# A nanobody on the FMN-binding split barrel protein of Maritimibacter: residue by residue across the interface

The target is a general stress protein FMN-binding split barrel domain-containing protein from Maritimibacter, and the sequence used here may be one domain of it. The binder is a nanobody, a single antibody domain that reaches its target mainly through three loops. Structures and outcomes alike are computed: each result below is a forecast of how binding changes, not a measurement of it. Whether any of these designs binds in reality is unknown.

Target sequence: MSELKKAKTDPTDVFWGTAEDTRFGMLGLKGKDQHLQPMTHFVDRDTNSLWFMTSRDTDLAKAAGEGWQTKMSGDGTEAWFILVSKGQDVQICCKGRLHYSDEMEKHKELWNPVAGAWFDGPEDPKLAVYRLELEEAAIWASTDSSFVFAWEIAKAHAKDEDPDVGTHTVINF

Starting nanobody: EVQLVESGGGVVQPGGSLRLSCVASRIDYVLWRMAWYRQTPGNQRDWLATIANTGRASYADSVKGRFTVSRDNAKNTVYLQMNSLRPEDTALYYCRDRLWGYWGQGTLVTVSS

In silico complex, binder last:
């Protein structure tokens, strides 16, 4: 069974499953003249959120500009996050509002040994924690089998129809 | 190298319950954020649930209300309580370490009369 069939019937589970199964994606702020950055995400399905731990002096902080901490602590700022599944059969572009976090209890929950290679602890002044409050995601899914792909192409040709090899779905959170 | 070890699988009738356990092969490897997956024949692994080190959990819609993930940090063990089991829950069940991505070998659950 491919993610293609699942994306047609349960696209929300495809989103969360892909987010849980991947280690990082590309994060960027809307309207900023900067490349999207690779960011390791942590899934928080109960609050429809993705969390990020990164350096306070990243390109993300520079792109946000003067006053960004105040704006991102309040209503947040529009951001995009892009995921590609390990099998490359699912691509996701989600958008939402990116908030700067000062919630130390959450920072301690996110803390882990890998972060210890870069930061001295969840209270390290170099550490910045962000929450992406998800609003919308576009999901593209395709077959991950070259045999199924070839069979659907041949079947579509024989029936003079479009091949059943991919789908595009938009979900809201 | 760390190996995750699942246990508690078996054969159960529809409507029954099972509790799965997941531990690390090395006593010095502290489990952090952990997830449960299952795999049915001919299909990819499906995400079922994730539990944070604090016990905060989330679930796939297909199992919400029937499955509960929990942990006992004193025992360094994560559990999956499966209730109201159905024939479609028949699968190989895996735990996965979310920090380094280690997988277990899986434990088989069969739901049949």
């Amino acid at each position: 069974m491919s993610e293609l069939k699942k994306a047609k019937t349960d696209p929300t589970d495809v989103f969360w499953g892909t987010a849980e199964d991947t280690r990082f994606g590309m994060l960027g702020l809307k309207g900023k003249d900067q490349h999207l950055q690779p960011m390791t995400h942590f899934v928080d399905r109960d609050t429809n959120s993705l969390w990020f731990m990164t350096s306070r002096d990243t390109d993300l902080a520079k792109a946000a500009g003067e006053g960004w901490q105040t704006k991102m602590s309040g209503d947040g700022t529009e951001a995009w996050f892009i995921l590609v599944s390990k099998g490359q059969d699912v691509q996701i572009c989600c958008k939402g509002r990116l908030h700067y976090s000062d919630e130390m209890e959450k920072h301690k929950e996110l803390w882990n040994p890998v972060a210890g290679a870069w930061f001295d602890g969840p209270e390290d002044p170099k550490l910045a924690v962000y929450r992406l409050e998800l609003e919308e995601a576009a999901i593209w899914a395709s077959t991950d089998s070259s045999f199924v792909f070839a069979w659907e192409i041949a079947k579509a040709h024989a029936k003079d129809e479009d091949p059943d090899v991919g789908t595009h779905t938009v979900i809201n959170f | 190298e760390v190996q995750l070890v699942e246990s508690g699988g078996g054969v159960v009738q529809p409507g029954g319950s099972l509790r799965l356990s997941c531990v690390a092969s090395r006593i010095d490897y502290v489990l952090w954020r952990m997830a449960w997956y299952r795999q049915t024949p001919g299909n990819q692994r499906d995400w079922l649930a994730t539990i944070a080190n604090t016990g905060r959990a989330s679930y796939a819609d297909s199992v919400k209300g029937r499955f509960t993930v929990s942990r006992d940090n004193a025992k360094n063990t994560v559990y999956l309580q499966m209730n109201s089991l159905r024939p479609e829950d028949t699968a190989l069940y895996y735990c996965r370490d979310r920090l380094w991505g280690y997988w277990g070998q899986g434990t088989l659950v069969t739901v049949s009369s």

Numbering runs sequentially along each chain, so nanobody positions do not follow the usual antibody schemes.

In the starting model, the nanobody sits across a patch of mixed character. One side is largely nonpolar: the target's Phe42, Leu110, Trp111, Pro113 and Val114 lie near the binder's Trp32, Leu99 and Trp100. The rest is crowded with charge. The target's Glu20, Asp21, Asp44 and Glu109 are acidic, while its Arg23, Arg45, Lys86, Lys106 and Lys108 are basic. The binder answers with charges of its own: Arg98 pairs with Glu20, Arg96 with Asp21, Arg56 with Asp44, and the framework residues Asp46 and Asp61 with Lys6 and Arg45. Each round below changes one or two binder residues in the current lead, which at first is this starting design.

## The first loop against the nonpolar patch

Round 1 makes the mutation tryptophan 32 to valine, in the first loop. The mutant comes out behind the starting design in the prediction, so Trp32 stays. In the lead, Trp32 lies against the target's Phe42, Leu110, Trp111 and Asn112, and its side chain hydrogen-bonds to the backbone of Trp111. The mutant's pose is too uncertain to show what valine touches. Valine is much smaller and has no side-chain group for hydrogen bonding, so it probably cannot replace either contribution.

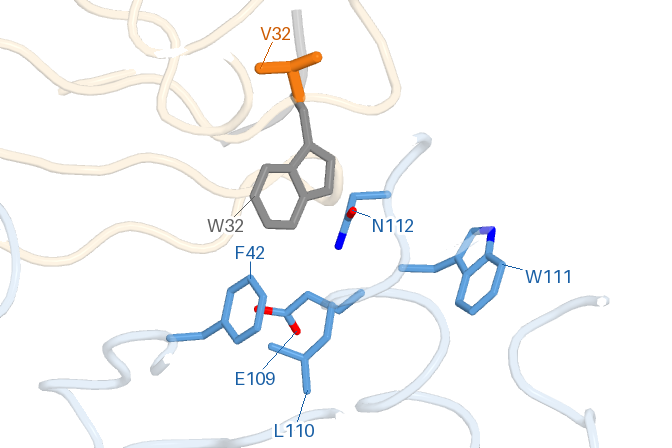
Tryptophan 32 to valine, with the target's Phe42, Glu109, Leu110, Trp111 and Asn112; the old side chain is gray, the new one orange and the target's residues blue. Dashes in these pictures mark polar contacts in a single prediction; a bond that most other predictions lack is treated as absent in the text.

## The second loop along Glu109, Glu20 and Arg45

Round 2 takes asparagine 53 to arginine, again in the starting design. Predicted binding is weaker, and the mutation is not kept. Asn53 is at the edge of the interface, making only slight contact with the target's Lys108 and Glu109. The model does not place the arginine reliably. One plausible cost is bringing a positive charge close to Lys108, although Glu109 next door could offset it.

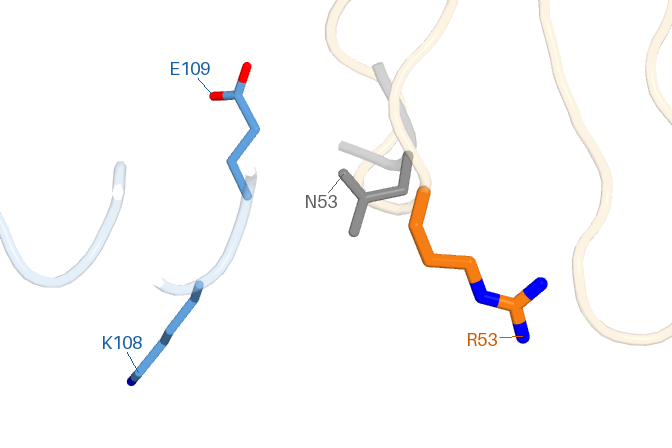
Asparagine 53 to arginine, with the target's Lys108 and Glu109.

In round 3, the mutation is threonine 50 to asparagine. It is inferior by the score, and the starting design remains the lead. Thr50 both hydrogen-bonds to and rests against the target's Glu20. Asparagine is polar too, but it lacks threonine's methyl group, which may weaken the packing half of that contact. Without a dependable pose for the mutant, this remains a guess.

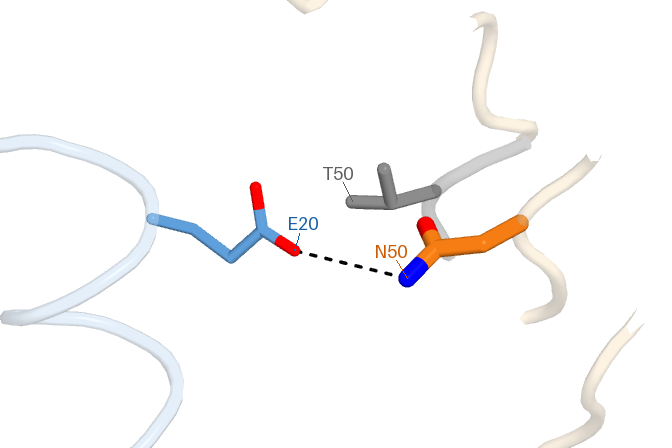
Threonine 50 to asparagine, with the target's Glu20.

Round 4 changes serine 58 to lysine. The mutant falls behind in the prediction, and Ser58 stays. The serine sits against the target's Arg45. Lysine's contacts cannot be read with confidence, but a second positive charge beside Arg45 would be expected to repel it.

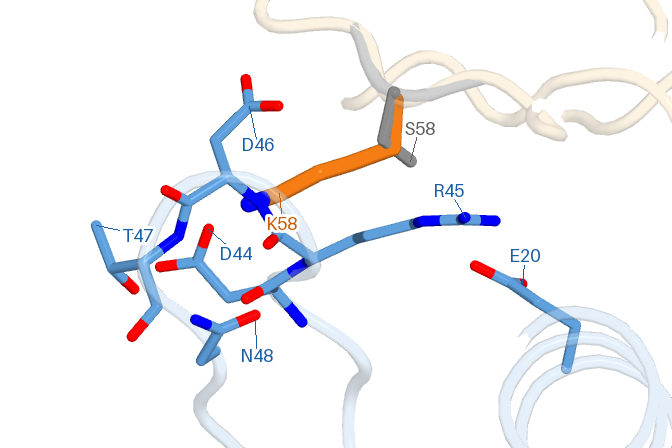
Serine 58 to lysine, the variant laid onto the earlier design's pose, with the target's Glu20, Asp44, Arg45, Asp46, Thr47 and Asn48.

Round 5 tests threonine 54 to arginine. Here too the predicted binding is weaker than the lead's, and the threonine is retained. Thr54 packs against the target's Glu109. On charge alone, arginine might seem a good partner for that glutamate, yet the prediction does not reward it. The mutant's pose is too unsettled to say why.

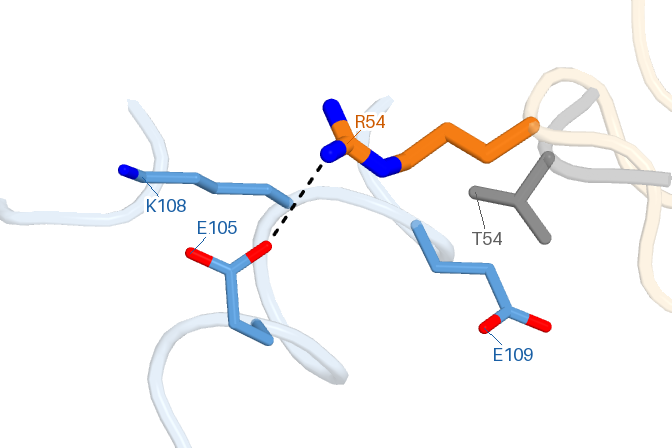
Threonine 54 to arginine, with the target's Glu105, Lys108 and Glu109.

## The third loop from Arg23 to Val114

In round 6, glycine 101 becomes leucine. The score is essentially level with the starting design's, so the lead does not change. Gly101 has no lasting contact with the target, whereas the leucine lies against Arg23. Elsewhere, Trp32 gains a hydrogen bond to the backbone of Glu109, but the binder's Arg33 comes close to the like-charged Lys106. A nonpolar side chain beside a charged arginine probably gains little.

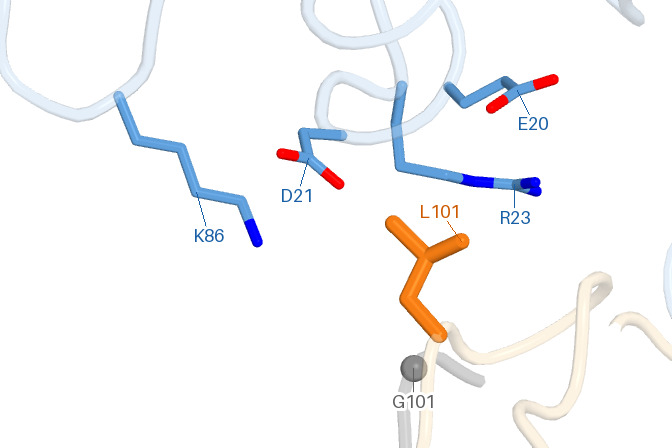
Glycine 101 to leucine, with the target's Glu20, Asp21, Arg23 and Lys86.

Round 7 replaces leucine 99 with threonine. This version is inferior by the score, and Leu99 remains. The leucine packs against the target's Asn112, Pro113 and Val114. Threonine is smaller and more polar, so it likely suits this mostly nonpolar spot less well, though the model does not settle where it goes.

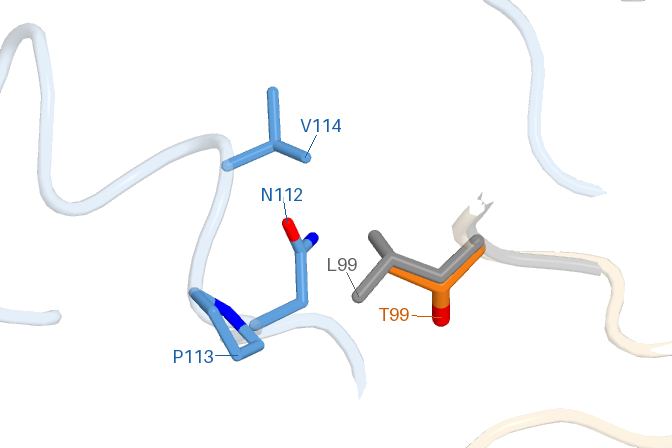
Leucine 99 to threonine, the variant laid onto the earlier design's pose, with the target's Asn112, Pro113 and Val114.

Round 8 changes arginine 98 to lysine. The mutant comes out ahead in the prediction and becomes the current lead, so Lys98 is carried forward. Arg98 has a salt bridge with the target's Glu20, a hydrogen bond to that residue's backbone, and packing against it. Lysine keeps the first two and gives up the packing. The binder's Gln44 gains a hydrogen bond to Asp89, while Arg33 loses one to the backbone of Val43. These contacts show that lysine preserves the charge pairing, but they do not explain why it scores better.

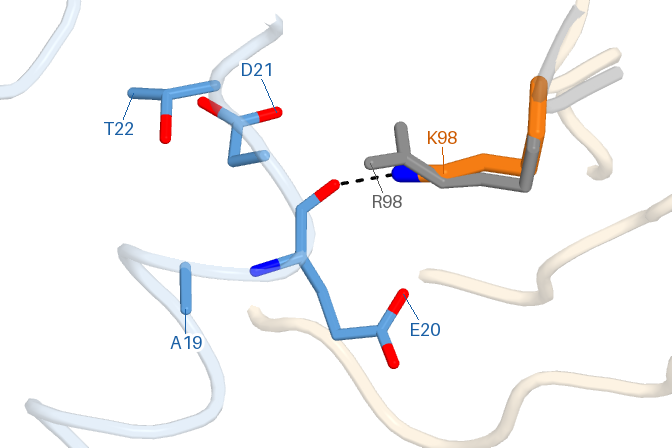
Arginine 98 to lysine, with the target's Ala19, Glu20, Asp21 and Thr22.

## Second and third loops together

Round 9 combines serine 58 to asparagine with glycine 101 to aspartate, on the lead that carries Lys98. The pair is far superior by the score, and both mutations are carried forward. In that lead, Ser58 only grazes Glu20, Arg45 and Asp46. Asn58 hydrogen-bonds to the Glu20 side chain and to the backbones of Val43 and Arg45, and packs against the latter two. Asp101 forms a salt bridge with Lys86, where glycine had only a marginal contact with Arg23. Around them, Arg33 now packs on Phe42, Tyr37 hydrogen-bonds to Asp21, and Arg96 exchanges its salt bridge with Asp21 for a hydrogen bond to the backbone of Glu20. A likely reason for the gain is that both new side chains find polar or charged partners, but this round cannot divide the credit between them.

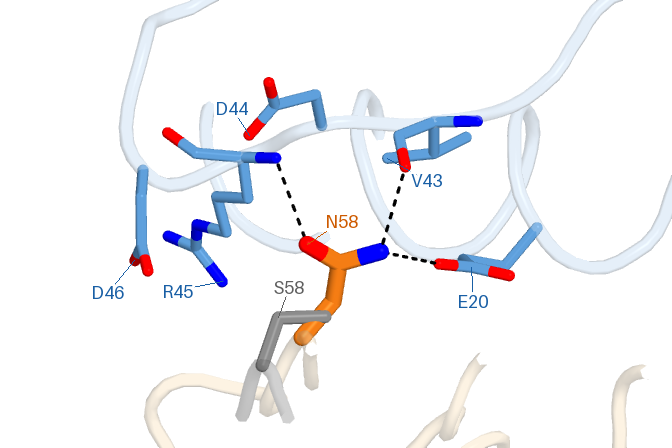
Serine 58 to asparagine, with the target's Glu20, Val43, Asp44, Arg45 and Asp46.

Round 10 joins tyrosine 59 to serine with aspartate 101 to asparagine. Predicted binding is much weaker, and neither mutation is kept. Residue 59 meets Arg45 through its own backbone, and that hydrogen bond survives in the serine version. Asn101 is uncharged, loses the salt bridge with Lys86 and only skims Arg23. Arg96 recovers its salt bridge with Asp21, but Asn58 loses its bond to Glu20 and Arg33 its packing on Phe42. The lost charge pair is a plausible part of the cost, though the tyrosine change may contribute as well.

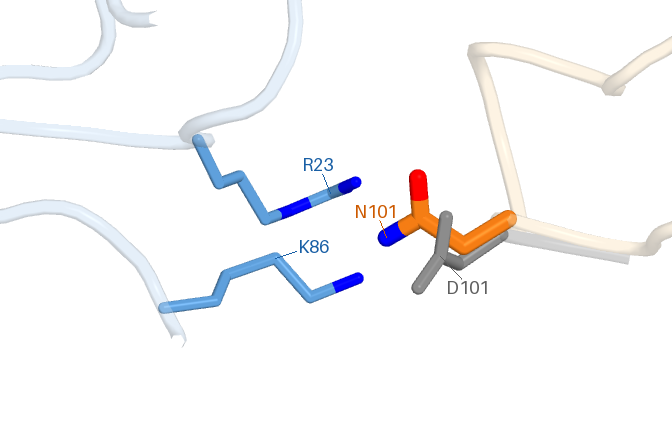
Aspartate 101 to asparagine, with the target's Arg23 and Lys86.

Round 11 pairs threonine 50 to histidine with arginine 56 to lysine. The double mutant falls far behind the current lead in the prediction, which stays as it is. His50 keeps the contacts with Glu20 and adds packing on Val43. In the lead, Arg56 pairs with Glu109; Lys56 pairs with Asp44 instead, and both sit near the like-charged Lys106. Asn58 meanwhile loses its hydrogen bonds to Glu20 and to the backbone of Val43. That loss may matter, but the two mutations cannot be told apart.

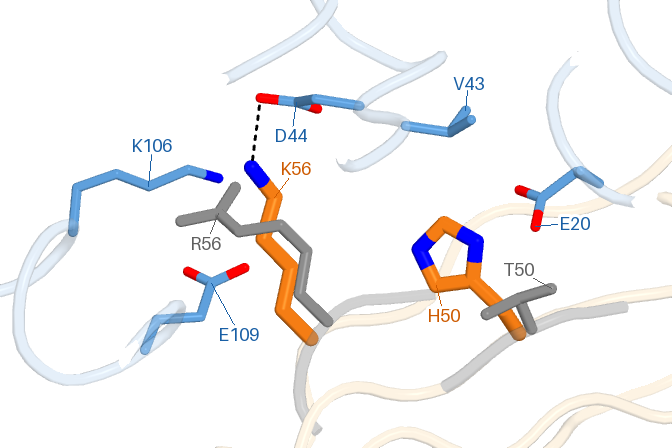
Threonine 50 to histidine and arginine 56 to lysine, with the target's Glu20, Val43, Asp44, Lys106 and Glu109.

## Around Glu20

Round 12 turns lysine 98 into asparagine. By the score it is far inferior, and Lys98 remains in the lead. The lysine's salt bridge with Glu20 and its hydrogen bond to that residue's backbone both vanish, leaving asparagine with only light contact to Glu20 and Arg23. Arg96 gains a salt bridge with Asp21, while Arg33 loses its own with Glu109. Asparagine carries no charge to set against Glu20, which probably accounts for much of the drop.

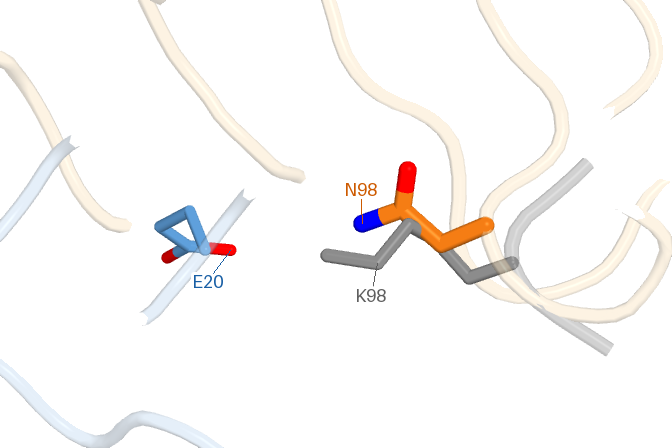
Lysine 98 to asparagine, with the target's Glu20.

Round 13 makes asparagine 58 into serine, leaving Asp101 in place. The prediction puts this mutant far behind, so Asn58 stays. Serine loses every hydrogen bond that asparagine makes here, to Glu20 and to the backbones of Val43 and Arg45, along with the packing. It is probably too short to reach them. Because nothing else changes, this round shows that Asn58 itself matters to the lead's predicted advantage.

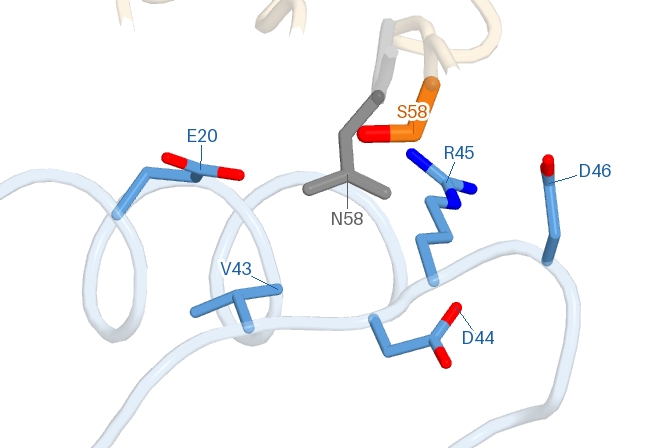
Asparagine 58 to serine, with the target's Glu20, Val43, Asp44, Arg45 and Asp46.

## The third loop beside Lys86

Round 14 changes arginine 96 to leucine and aspartate 101 to arginine. The double mutant is inferior by the score, and the lead is unchanged. Arg96 hydrogen-bonds to the backbones of Glu20 and Asp21; Leu96 has no stable contact with the target. Arg101 packs on Arg23 but sits close to two like charges, Arg23 and Lys86, where the aspartate had a salt bridge with Lys86. Repulsion is a reasonable suspect, though the loss of Arg96 is mixed in with it.

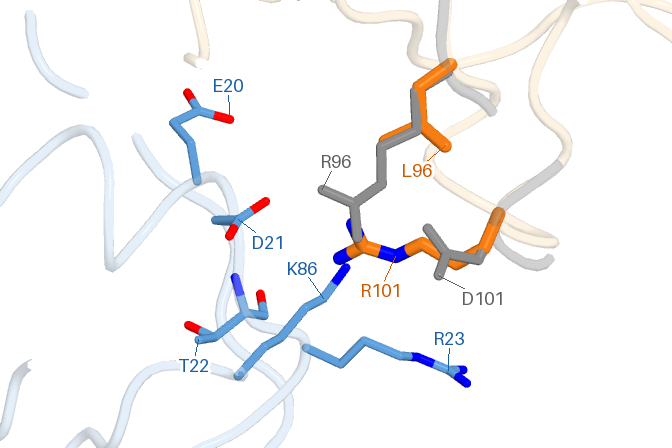
Arginine 96 to leucine and aspartate 101 to arginine, with the target's Glu20, Asp21, Thr22, Arg23 and Lys86.

In round 15, arginine 96 to leucine is joined by aspartate 101 to leucine. Predicted binding is much weaker than the lead's, and both original residues stay. Leu96 is again without a steady partner, and Leu101 packs on Arg23 but cannot pair with Lys86. Replacing two charged residues with nonpolar ones likely wastes the polar surroundings, but the share of each is unresolved.

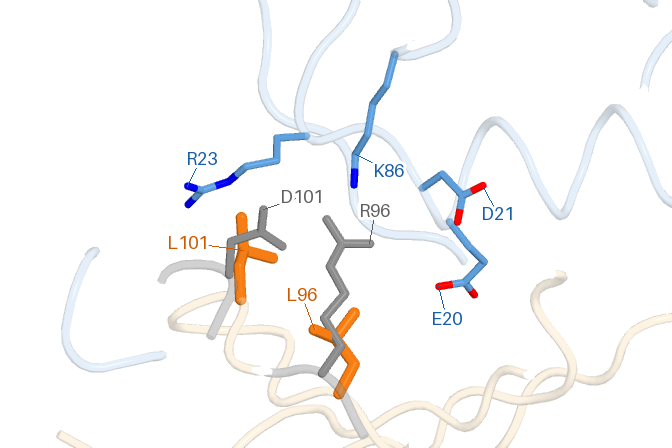
Arginine 96 to leucine and aspartate 101 to leucine, with the target's Glu20, Asp21, Arg23 and Lys86.

Round 16 combines threonine 54 to leucine with aspartate 101 to lysine. The pair comes out far behind in the prediction, and the lead stands. In the lead, Thr54 rests on Glu109 and Asp101 pairs with Lys86. Neither new side chain has a trustworthy position. Lysine at 101 would reverse the charge facing Lys86, a probable penalty, while the effect of Leu54 cannot be separated.

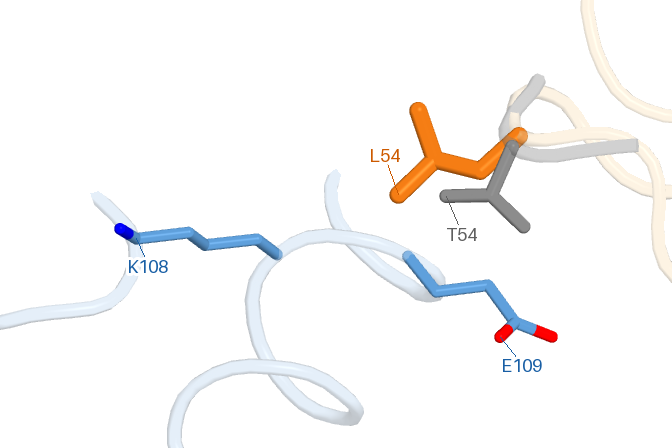
Threonine 54 to leucine, with the target's Lys108 and Glu109.

## Position 56 between Asp44 and Glu109

Round 17 exchanges arginine 56 for tyrosine. Predicted binding is weaker, and Arg56 is kept. Tyr56 hydrogen-bonds to Asp44 and Asp46 and packs on Asp44 and Glu109, but the salt bridge with Glu109 is gone. Trp32 also loses its contacts with Phe42 and Leu110, and Asn58 its bond to Glu20. The uncharged tyrosine's new contacts apparently do not make up for these losses.

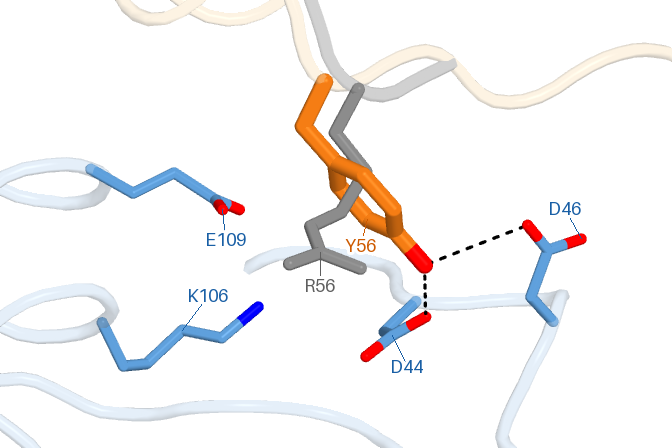
Arginine 56 to tyrosine, with the target's Asp44, Asp46, Lys106 and Glu109.

## What this target wants from a binder

The best design overall is the lead set in round 9: the starting nanobody with serine 58 to asparagine, arginine 98 to lysine and glycine 101 to aspartate. Its predicted binding is far stronger than the starting design's.

Best design: EVQLVESGGGVVQPGGSLRLSCVASRIDYVLWRMAWYRQTPGNQRDWLATIANTGRANYADSVKGRFTVSRDNAKNTVYLQMNSLRPEDTALYYCRDKLWDYWGQGTLVTVSS

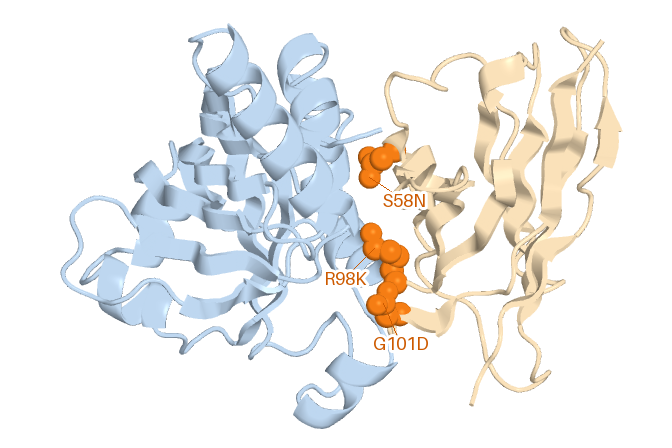
The whole final complex, with the target in pale blue, the binder in pale orange and the side chains that differ from the start as orange spheres.

The predictions favor a binder that matches this patch's mixed character. Facing the target's Phe42, Leu110 and Trp111, position 32 favors a large aromatic side chain over a small aliphatic one. Position 99, against Pro113 and Val114, favors leucine over threonine.

Around Glu20, position 98 favors a positive charge: lysine scores better than arginine, and asparagine far worse than lysine. Position 58 favors asparagine, which is neutral and long enough to bond with Glu20 and the backbones of Val43 and Arg45. Serine there is much poorer in the lead, and lysine is poorer than serine in the starting design. Threonine suits position 50 better than asparagine does; histidine was tried only alongside another mutation.

Near Lys86, the best design has aspartate at position 101. Its asparagine, arginine, leucine and lysine replacements all score worse, but each came with a second mutation, and aspartate itself arrived with Asn58, so its own share remains open. The same caution covers Arg96, whose leucine version appears only in pairs. At position 56, arginine is favored over tyrosine, while lysine was not tested alone.

What to avoid follows from the same pattern: shrinking the aromatic contact at 32, removing the charge that faces Glu20, and adding positive charge near Arg45. Arginine is also disfavored at positions 53 and 54, even with Glu109 close by, so a nearby opposite charge is not by itself a reason to expect stronger binding.